The target is a bacterial DUF1428 domain-containing protein.

Target sequence: MNYIDGFVAAVPVKNKDAYLAHAKKAADVFMEHGALNLVETWGDDVPDGKVTSFPMAVQCKEDEAVVFSWITWPSKEARDLGMQKVMQDERMTNQSNPMPFDGKRLIYGGFQVVLVV

Starting nanobody binder, numbered sequentially along the chain: ELQLVESGGGLVQAGGSLTVSCAASGDTSSIFSMGWSRQAPGKERELVAEIFRNGSKKYADTVKGRFTISRDNAKNTLYLQMNSLKPEDTAMYYCAAVDAEALITDRHWGQGTQVTVSG

Modelled complex:
Amino acid sequence: MNYIDGFVAAVPVKNKDAYLAHAKKAADVFMEHGALNLVETWGDDVPDGKVTSFPMAVQCKEDEAVVFSWITWPSKEARDLGMQKVMQDERMTNQSNPMPFDGKRLIYGGFQVVLVV
Amino acid sequence: ELQLVESGGGLVQAGGSLTVSCAASGDTSSIFSMGWSRQAPGKERELVAEIFRNGSKKYADTVKGRFTISRDNAKNTLYLQMNSLKPEDTAMYYCAAVDAEALITDRHWGQGTQVTVSG
């Protein structure tokens, strides 16, 4: 069964192009280390919520958009090995690929696929 | 703020042994790896050994079998045991820590400790 890493970030709207460039550089690294694909999305119809929401989860500001992204791996074992190599890759350093968003507000995690329809 | 302080350098005879240490203080919660690099006069800094959060280790070919990296998590202290020292091991030895935030890494350096191998 495939394995997923999911990401939610708040990105300043003015930094959309920089974010996509950052994400494309990161995608090359993930794909080299065994990821099957990477998908980036830009918030379009995202409810504000009352108890919780995507915007609340990342403390999204007025001038920011929510981004929802994921990486597909062929297995958890491949993901664990691949993620370790990504974290060692020089292209994933702040100097080589700085974040055009507040990384402290990014949330992410690993998810086991349990259903595909 | 993460701070790294090396100690234990000195003069040692060829064939001898020495242990250098690096004390980490401040915000250590995001450290992904710690390691040792060295720089001899007129040369570029080179990686010597690295230990990752998961316990895996990486060594330069020039030190494999002679050097051992280890970490005491309770003391937040990194060690490099150097055996069978050669004059070409003479260098300033720098402790490094790599932290990771949102899968983007950043490297921090200590001030270095001098190791001199007389032959």

Every structure here is a computed model, and every binding outcome is predicted from those models rather than measured.

## Design 1: position 30

What happens with S to N at position 30, where the binder's CDR1 serine makes no consistent contact with the target?

Result: The design ranks better than the start and becomes the baseline, so N30 is carried forward. The asparagine has no consistent contact either. Elsewhere, binder E101 comes close to the like-charged target D102, which would not normally help, so the contacts leave the gain unexplained.

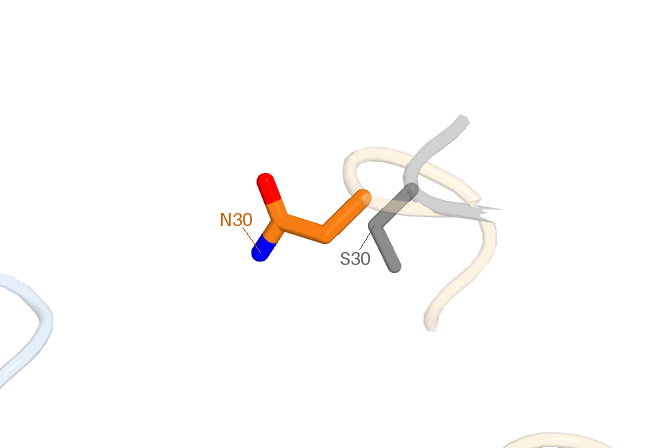
S to N at position 30, with the old side chain gray and the new one orange; target residues, blue in the close-ups, are too distant to appear here. Only one of the repeated predictions is pictured each time, with dashes for its possible hydrogen bonds; some don't hold up in repeat predictions, and the text doesn't count them.

## Design 2: position 58

Binder K58, in CDR2, hydrogen bonds to target Q88. How does K to N at position 58 fare?

Result: It scores below the baseline. The variant cannot be placed reliably on the target, so its contacts are unknown. Asparagine can form hydrogen bonds but may be too short to reach target Q88.

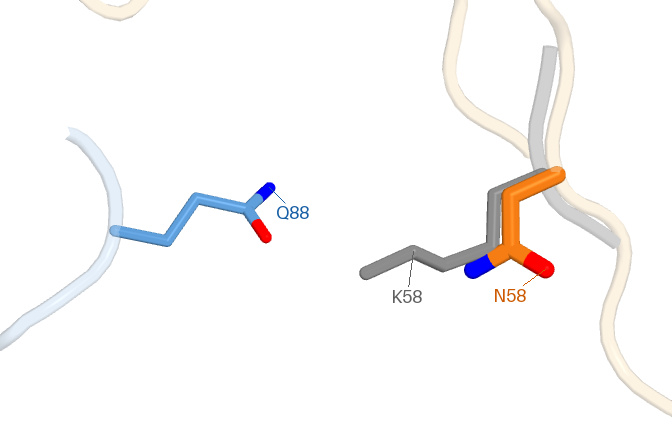
K to N at position 58, beside target Q88.

## Design 3: position 102

In CDR3, binder A102 rests against target F101 and L106. What does A to I at position 102 do?

Result: Predicted binding is much weaker, and alanine stays. No dependable model of the complex emerges, but a plausible reading is that this spot lacks room for a larger, branched side chain.

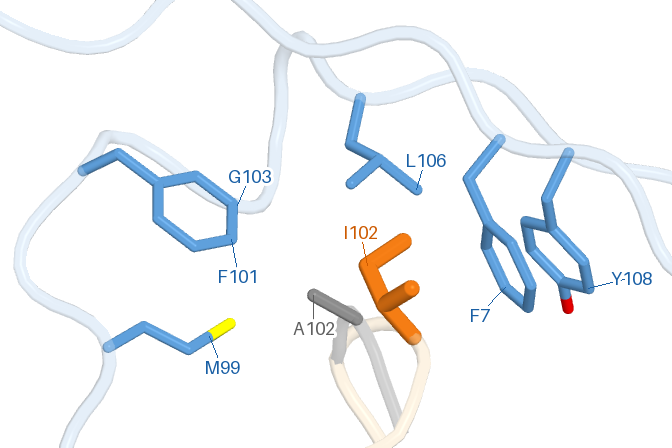
A to I at position 102, with target residues including F101, L106 and Y108.

## Design 4: position 103

Binder L103, in CDR3, sits in a hydrophobic pocket of target F7, F30, M83, M87 and Y108. What follows from L to Y at position 103?

Result: This design ranks far better and becomes the baseline, carrying both N30 and Y103. The tyrosine keeps target F7 and F30, trades the other contacts for H22, M92 and M99, and hydrogen bonds to H22. Its ring probably suits the aromatic and methionine lining while its hydroxyl finds a polar partner.

Nearby, binder A102 shifts from target F101 and L106 to Y108, binder D106 meets target N94, and binder E101 is no longer close to target D102. These adjustments may also contribute.

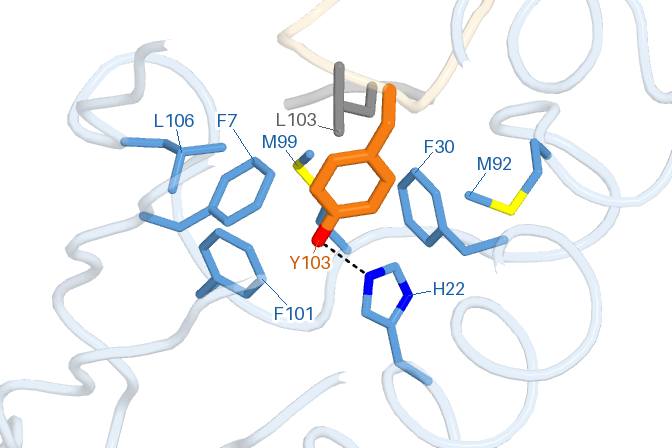
L to Y at position 103, among target residues including F7, H22, F30, M92 and M99.

## Design 5: position 52

The ring of binder F52, in CDR2, lies against target Q88. How does F to L at position 52 compare?

Result: It scores far below the baseline. Leucine touches target Q84 instead, while binder F32 loses Q84, binder K58 loses its bond to target Q88, and binder E101 loses the salt bridge it makes to target K104 in the baseline. The flat ring may help seat the wider interface.

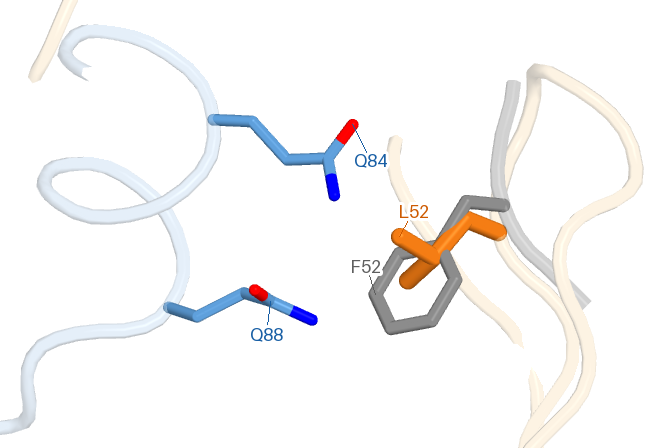
F to L at position 52, with target Q84 and Q88.

## Design 6: position 103

Binder Y103 contacts target F7, F30, M92 and M99 and hydrogen bonds to H22. What is the effect of Y to M at position 103?

Result: The replacement ranks far worse. Methionine takes up the same contacts as the original leucine, missing target H22, and the salt bridge to target K104 disappears. New contacts elsewhere, such as binder A100 with target M87, apparently cannot compensate.

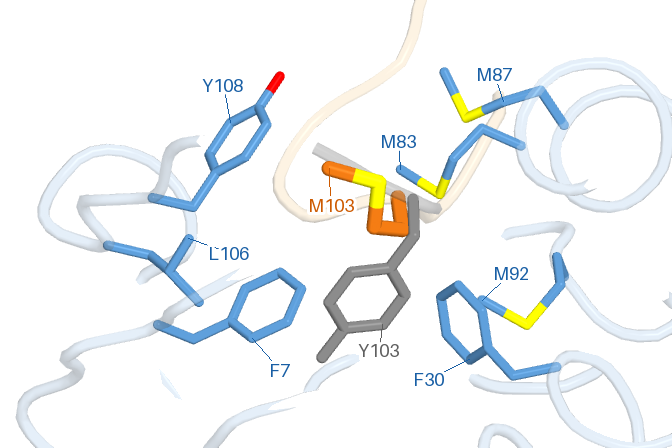
Y to M at position 103, with target residues including F7, F30, M83, M87 and Y108.

## Design 7: position 101

Binder E101, in CDR3, lies against target G103 and forms the salt bridge with target K104. What comes of E to W at position 101?

Result: Predicted binding is weaker than the baseline's. Tryptophan touches target M99 and K104 but cannot pair with the lysine's charge, which seems to matter more here than added bulk.

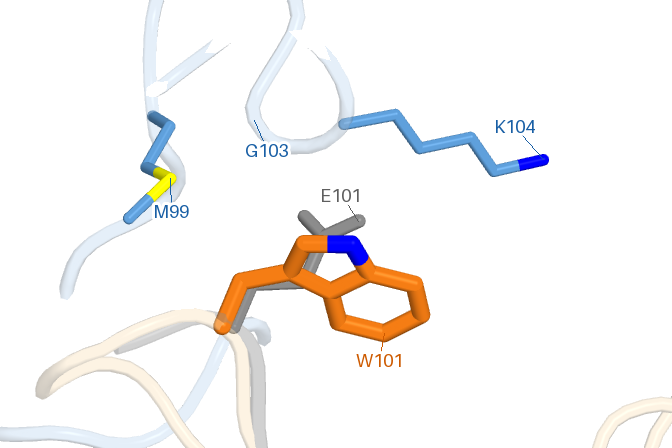
E to W at position 101, near target M99, G103 and K104.

## Design 8: position 104

What about I to G at position 104, where the binder's CDR3 isoleucine nestles among target H22, M92, N94, N97 and M99?

Result: The design scores far below the baseline, and its placement on the target is uncertain. Removing the side chain probably leaves a gap and makes the loop more flexible.

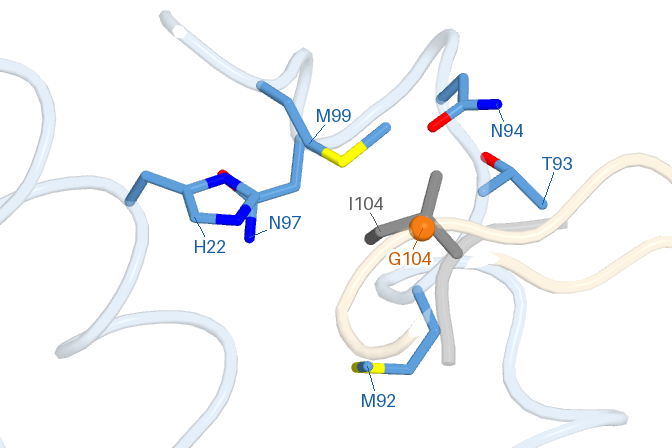
I to G at position 104, with target H22, M92, T93, N94, N97 and M99.

## Design 9: position 103

How does Y to I at position 103 fare, given that the binder's tyrosine reaches target F7, H22, F30, M92 and M99?

Result: It ranks far worse than the baseline. Isoleucine holds on to target F7, F30 and M92 but not H22 or M99. It likely lacks the reach, as well as the hydroxyl, to engage the whole pocket.

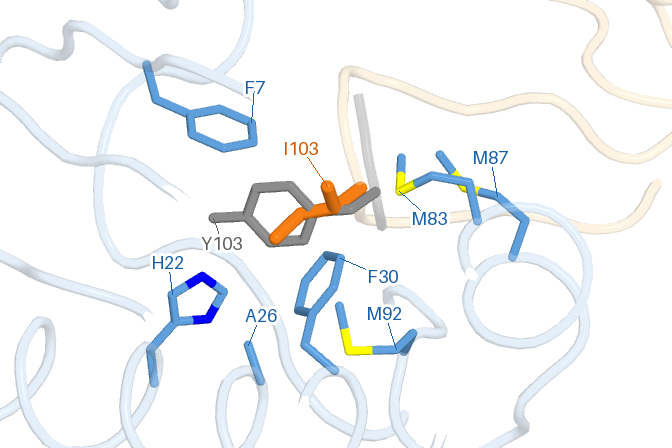
Y to I at position 103, with target residues including F7, H22, F30 and M92.

## Design 10: position 56

Binder S56, in CDR2, only grazes target Q84. What does S to Q at position 56 do?

Result: Predicted binding is essentially unchanged, and the baseline keeps serine. Glutamine brushes target Q84 just as lightly, suggesting that its extra length adds little at this edge.

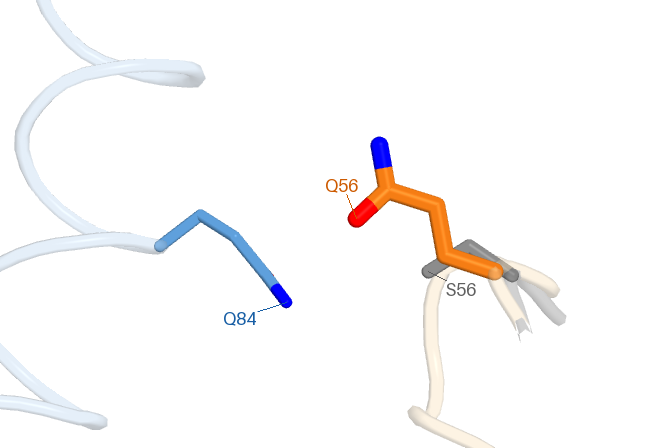
S to Q at position 56, beside target Q84.

## Design 11: position 103

Binder Y103 spans the pocket from target F7 and F30 to H22. Where does Y to V at position 103 rank?

Result: It ranks worse than the baseline. Valine touches target F30, M83 and M92, and the loss of F7, H22 and M99 is the likely cost. The contacts do not explain why it suffers less than isoleucine.

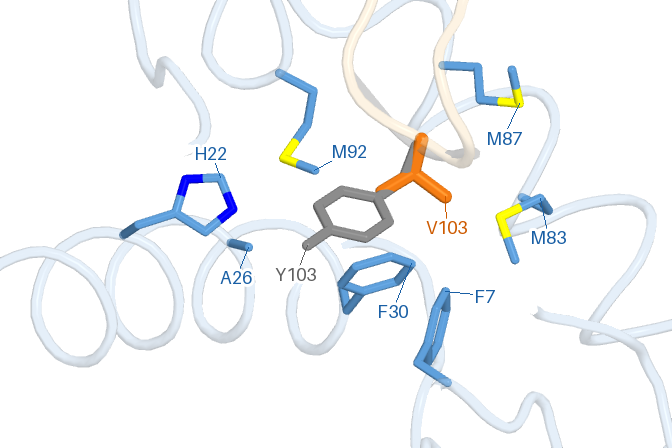
Y to V at position 103, with target residues including H22, F30, M83 and M92.

## Design 12: position 54

Binder N54, in CDR2, makes only glancing contact with target Q84. What follows from N to G at position 54?

Result: Predicted binding is far weaker. Glycine has no lasting target contact, and the salt bridge from binder E101 to target K104 is lost. The local contacts hardly account for so large a drop, though glycine may alter the shape of CDR2.

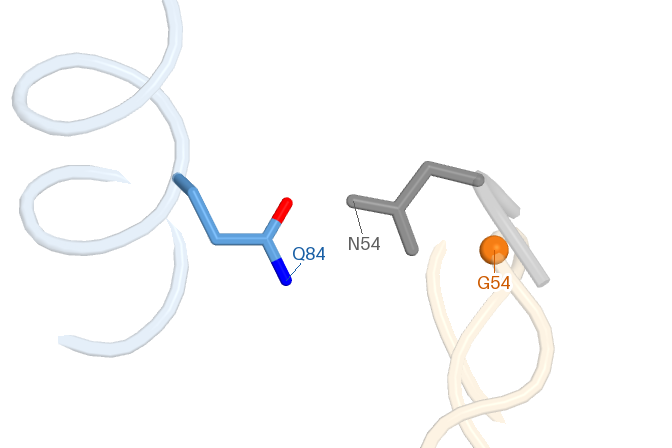
N to G at position 54, near target Q84.

## Design 13: position 58

What happens with K to V at position 58, where the binder's lysine hydrogen bonds to target Q88?

Result: This design scores far below the baseline and yields no trustworthy bound arrangement. Valine's short, nonpolar side chain cannot make that bond. Together with the asparagine variant, this suggests a need for both length and a polar tip.

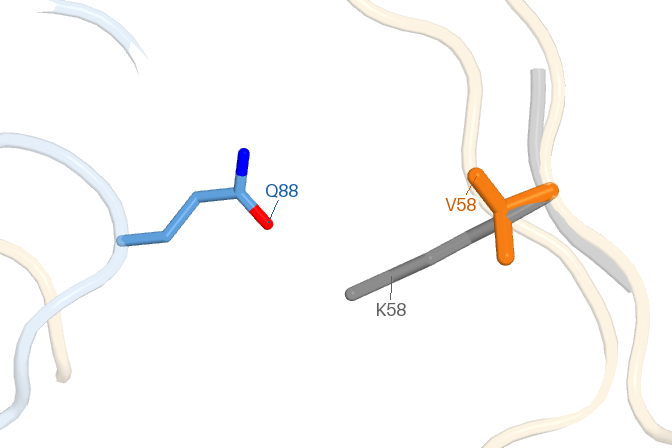
K to V at position 58, with the variant laid onto the baseline's pose beside target Q88.

## Design 14: position 103

Binder Y103 sets its ring among target F7, F30, M92 and M99 and bonds to H22. How does Y to F at position 103 compare?

Result: Phenylalanine ranks worse. It retains target F7, F30 and M92 but loses H22 and M99, and the salt bridge to target K104 goes too. Since the side chains differ only by the hydroxyl, the comparison points to a real contribution from that group.

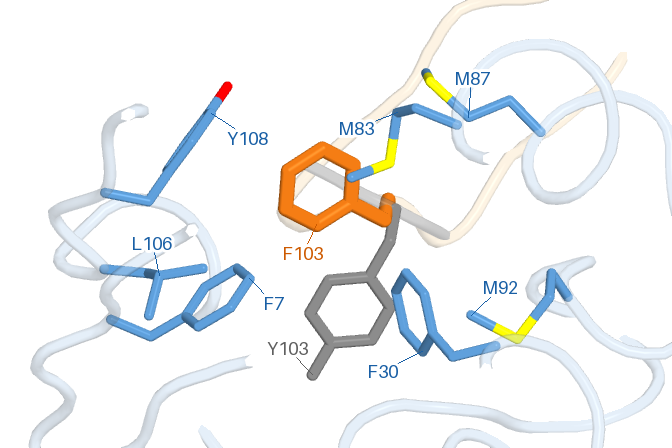
Y to F at position 103, with target residues including F7, F30 and M92.

## Design 15: position 32

In CDR1, binder F32 covers Q84, M87 and Q88 on a target helix. What is the effect of F to Y at position 32?

Result: The replacement scores below the baseline. Tyrosine keeps target M87 and hydrogen bonds to the backbone of Q84, but no longer lies snugly against Q84 and Q88. The bond apparently does not repay the lost packing.

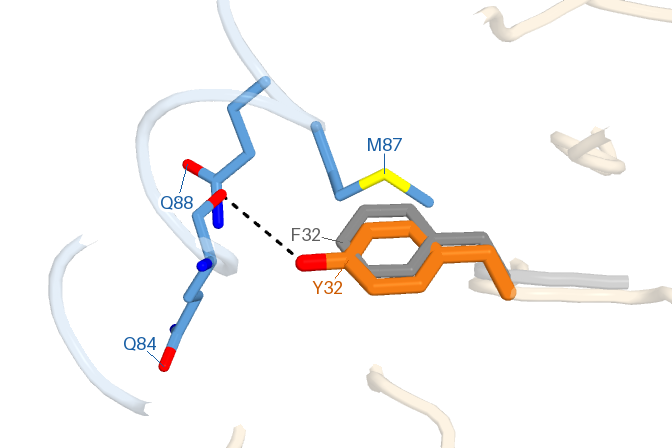
F to Y at position 32, with target Q84, M87 and Q88.

## Design 16: position 32

What does F to M at position 32 do, where the binder's ring meets target Q84, M87 and Q88?

Result: Predicted binding is much weaker than the baseline's. Methionine touches only target M87, and binder K58 loses its bond to target Q88. A flexible chain probably covers this helix less well than a flat ring.

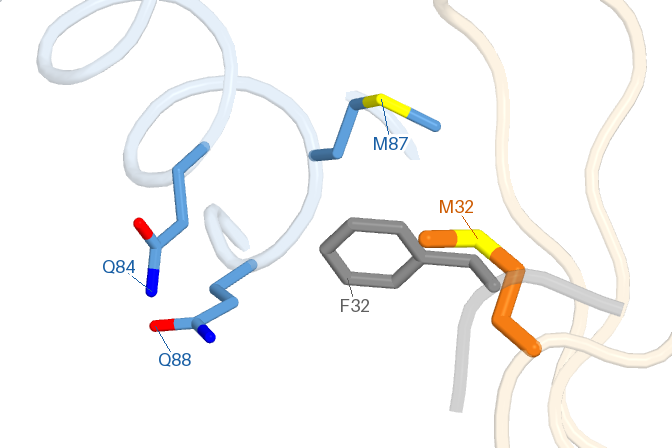
F to M at position 32, beside target Q84, M87 and Q88.

## Design 17: position 56

How does S to K at position 56 fare, where the binder's serine just brushes target Q84?

Result: It ranks worse, so serine stays. Lysine finds no stable partner on the target, although binder E101 gains contact with target M99. The contacts offer no clear reason for the decline.

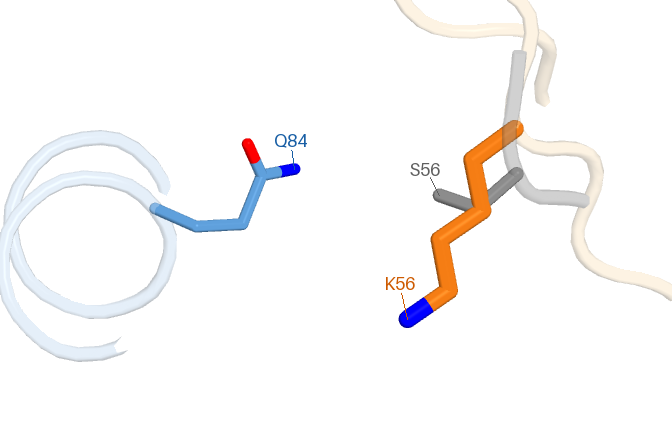
S to K at position 56, near target Q84.

## What does this target want from a binder?

The best of the series is design 4, which combines S to N at position 30 with L to Y at position 103. It ranks far better than the start, and its interface is predicted with moderate confidence.

Final sequence: ELQLVESGGGLVQAGGSLTVSCAASGDTSNIFSMGWSRQAPGKERELVAEIFRNGSKKYADTVKGRFTISRDNAKNTLYLQMNSLKPEDTAMYYCAAVDAEAYITDRHWGQGTQVTVSG

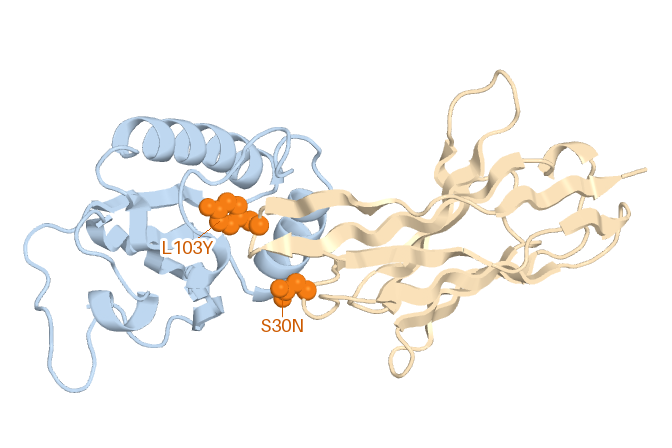
The whole final complex, with the target pale blue, the binder pale orange and the side chains that differ from the start as orange spheres.

In CDR3, the predictions favor tyrosine at binder position 103, filling the hydrophobic pocket and bonding to target H22. Leucine, methionine, isoleucine, valine and phenylalanine all rank below it. Around it, they favor an acidic E101 facing target K104, a small A102 and a substantial hydrophobic I104. Binder T105 adds backbone hydrogen bonds to target M92 and N94, though no replacement tests it.

Along the target helix bearing Q84, M87 and Q88, the predictions favor phenylalanine at binder positions 32 and 52 and a long, hydrogen-bonding lysine at 58. They also prefer asparagine at 30 and 54, despite little or no direct contact, while position 56 accepts serine or glutamine.

The models argue against extra bulk at binder position 102, glycine at 54 or 104, tryptophan at 101, lysine at 56, shorter side chains at 58, a hydroxyl on the ring at 32, and giving up the aromatic rings at 32, 52 or 103.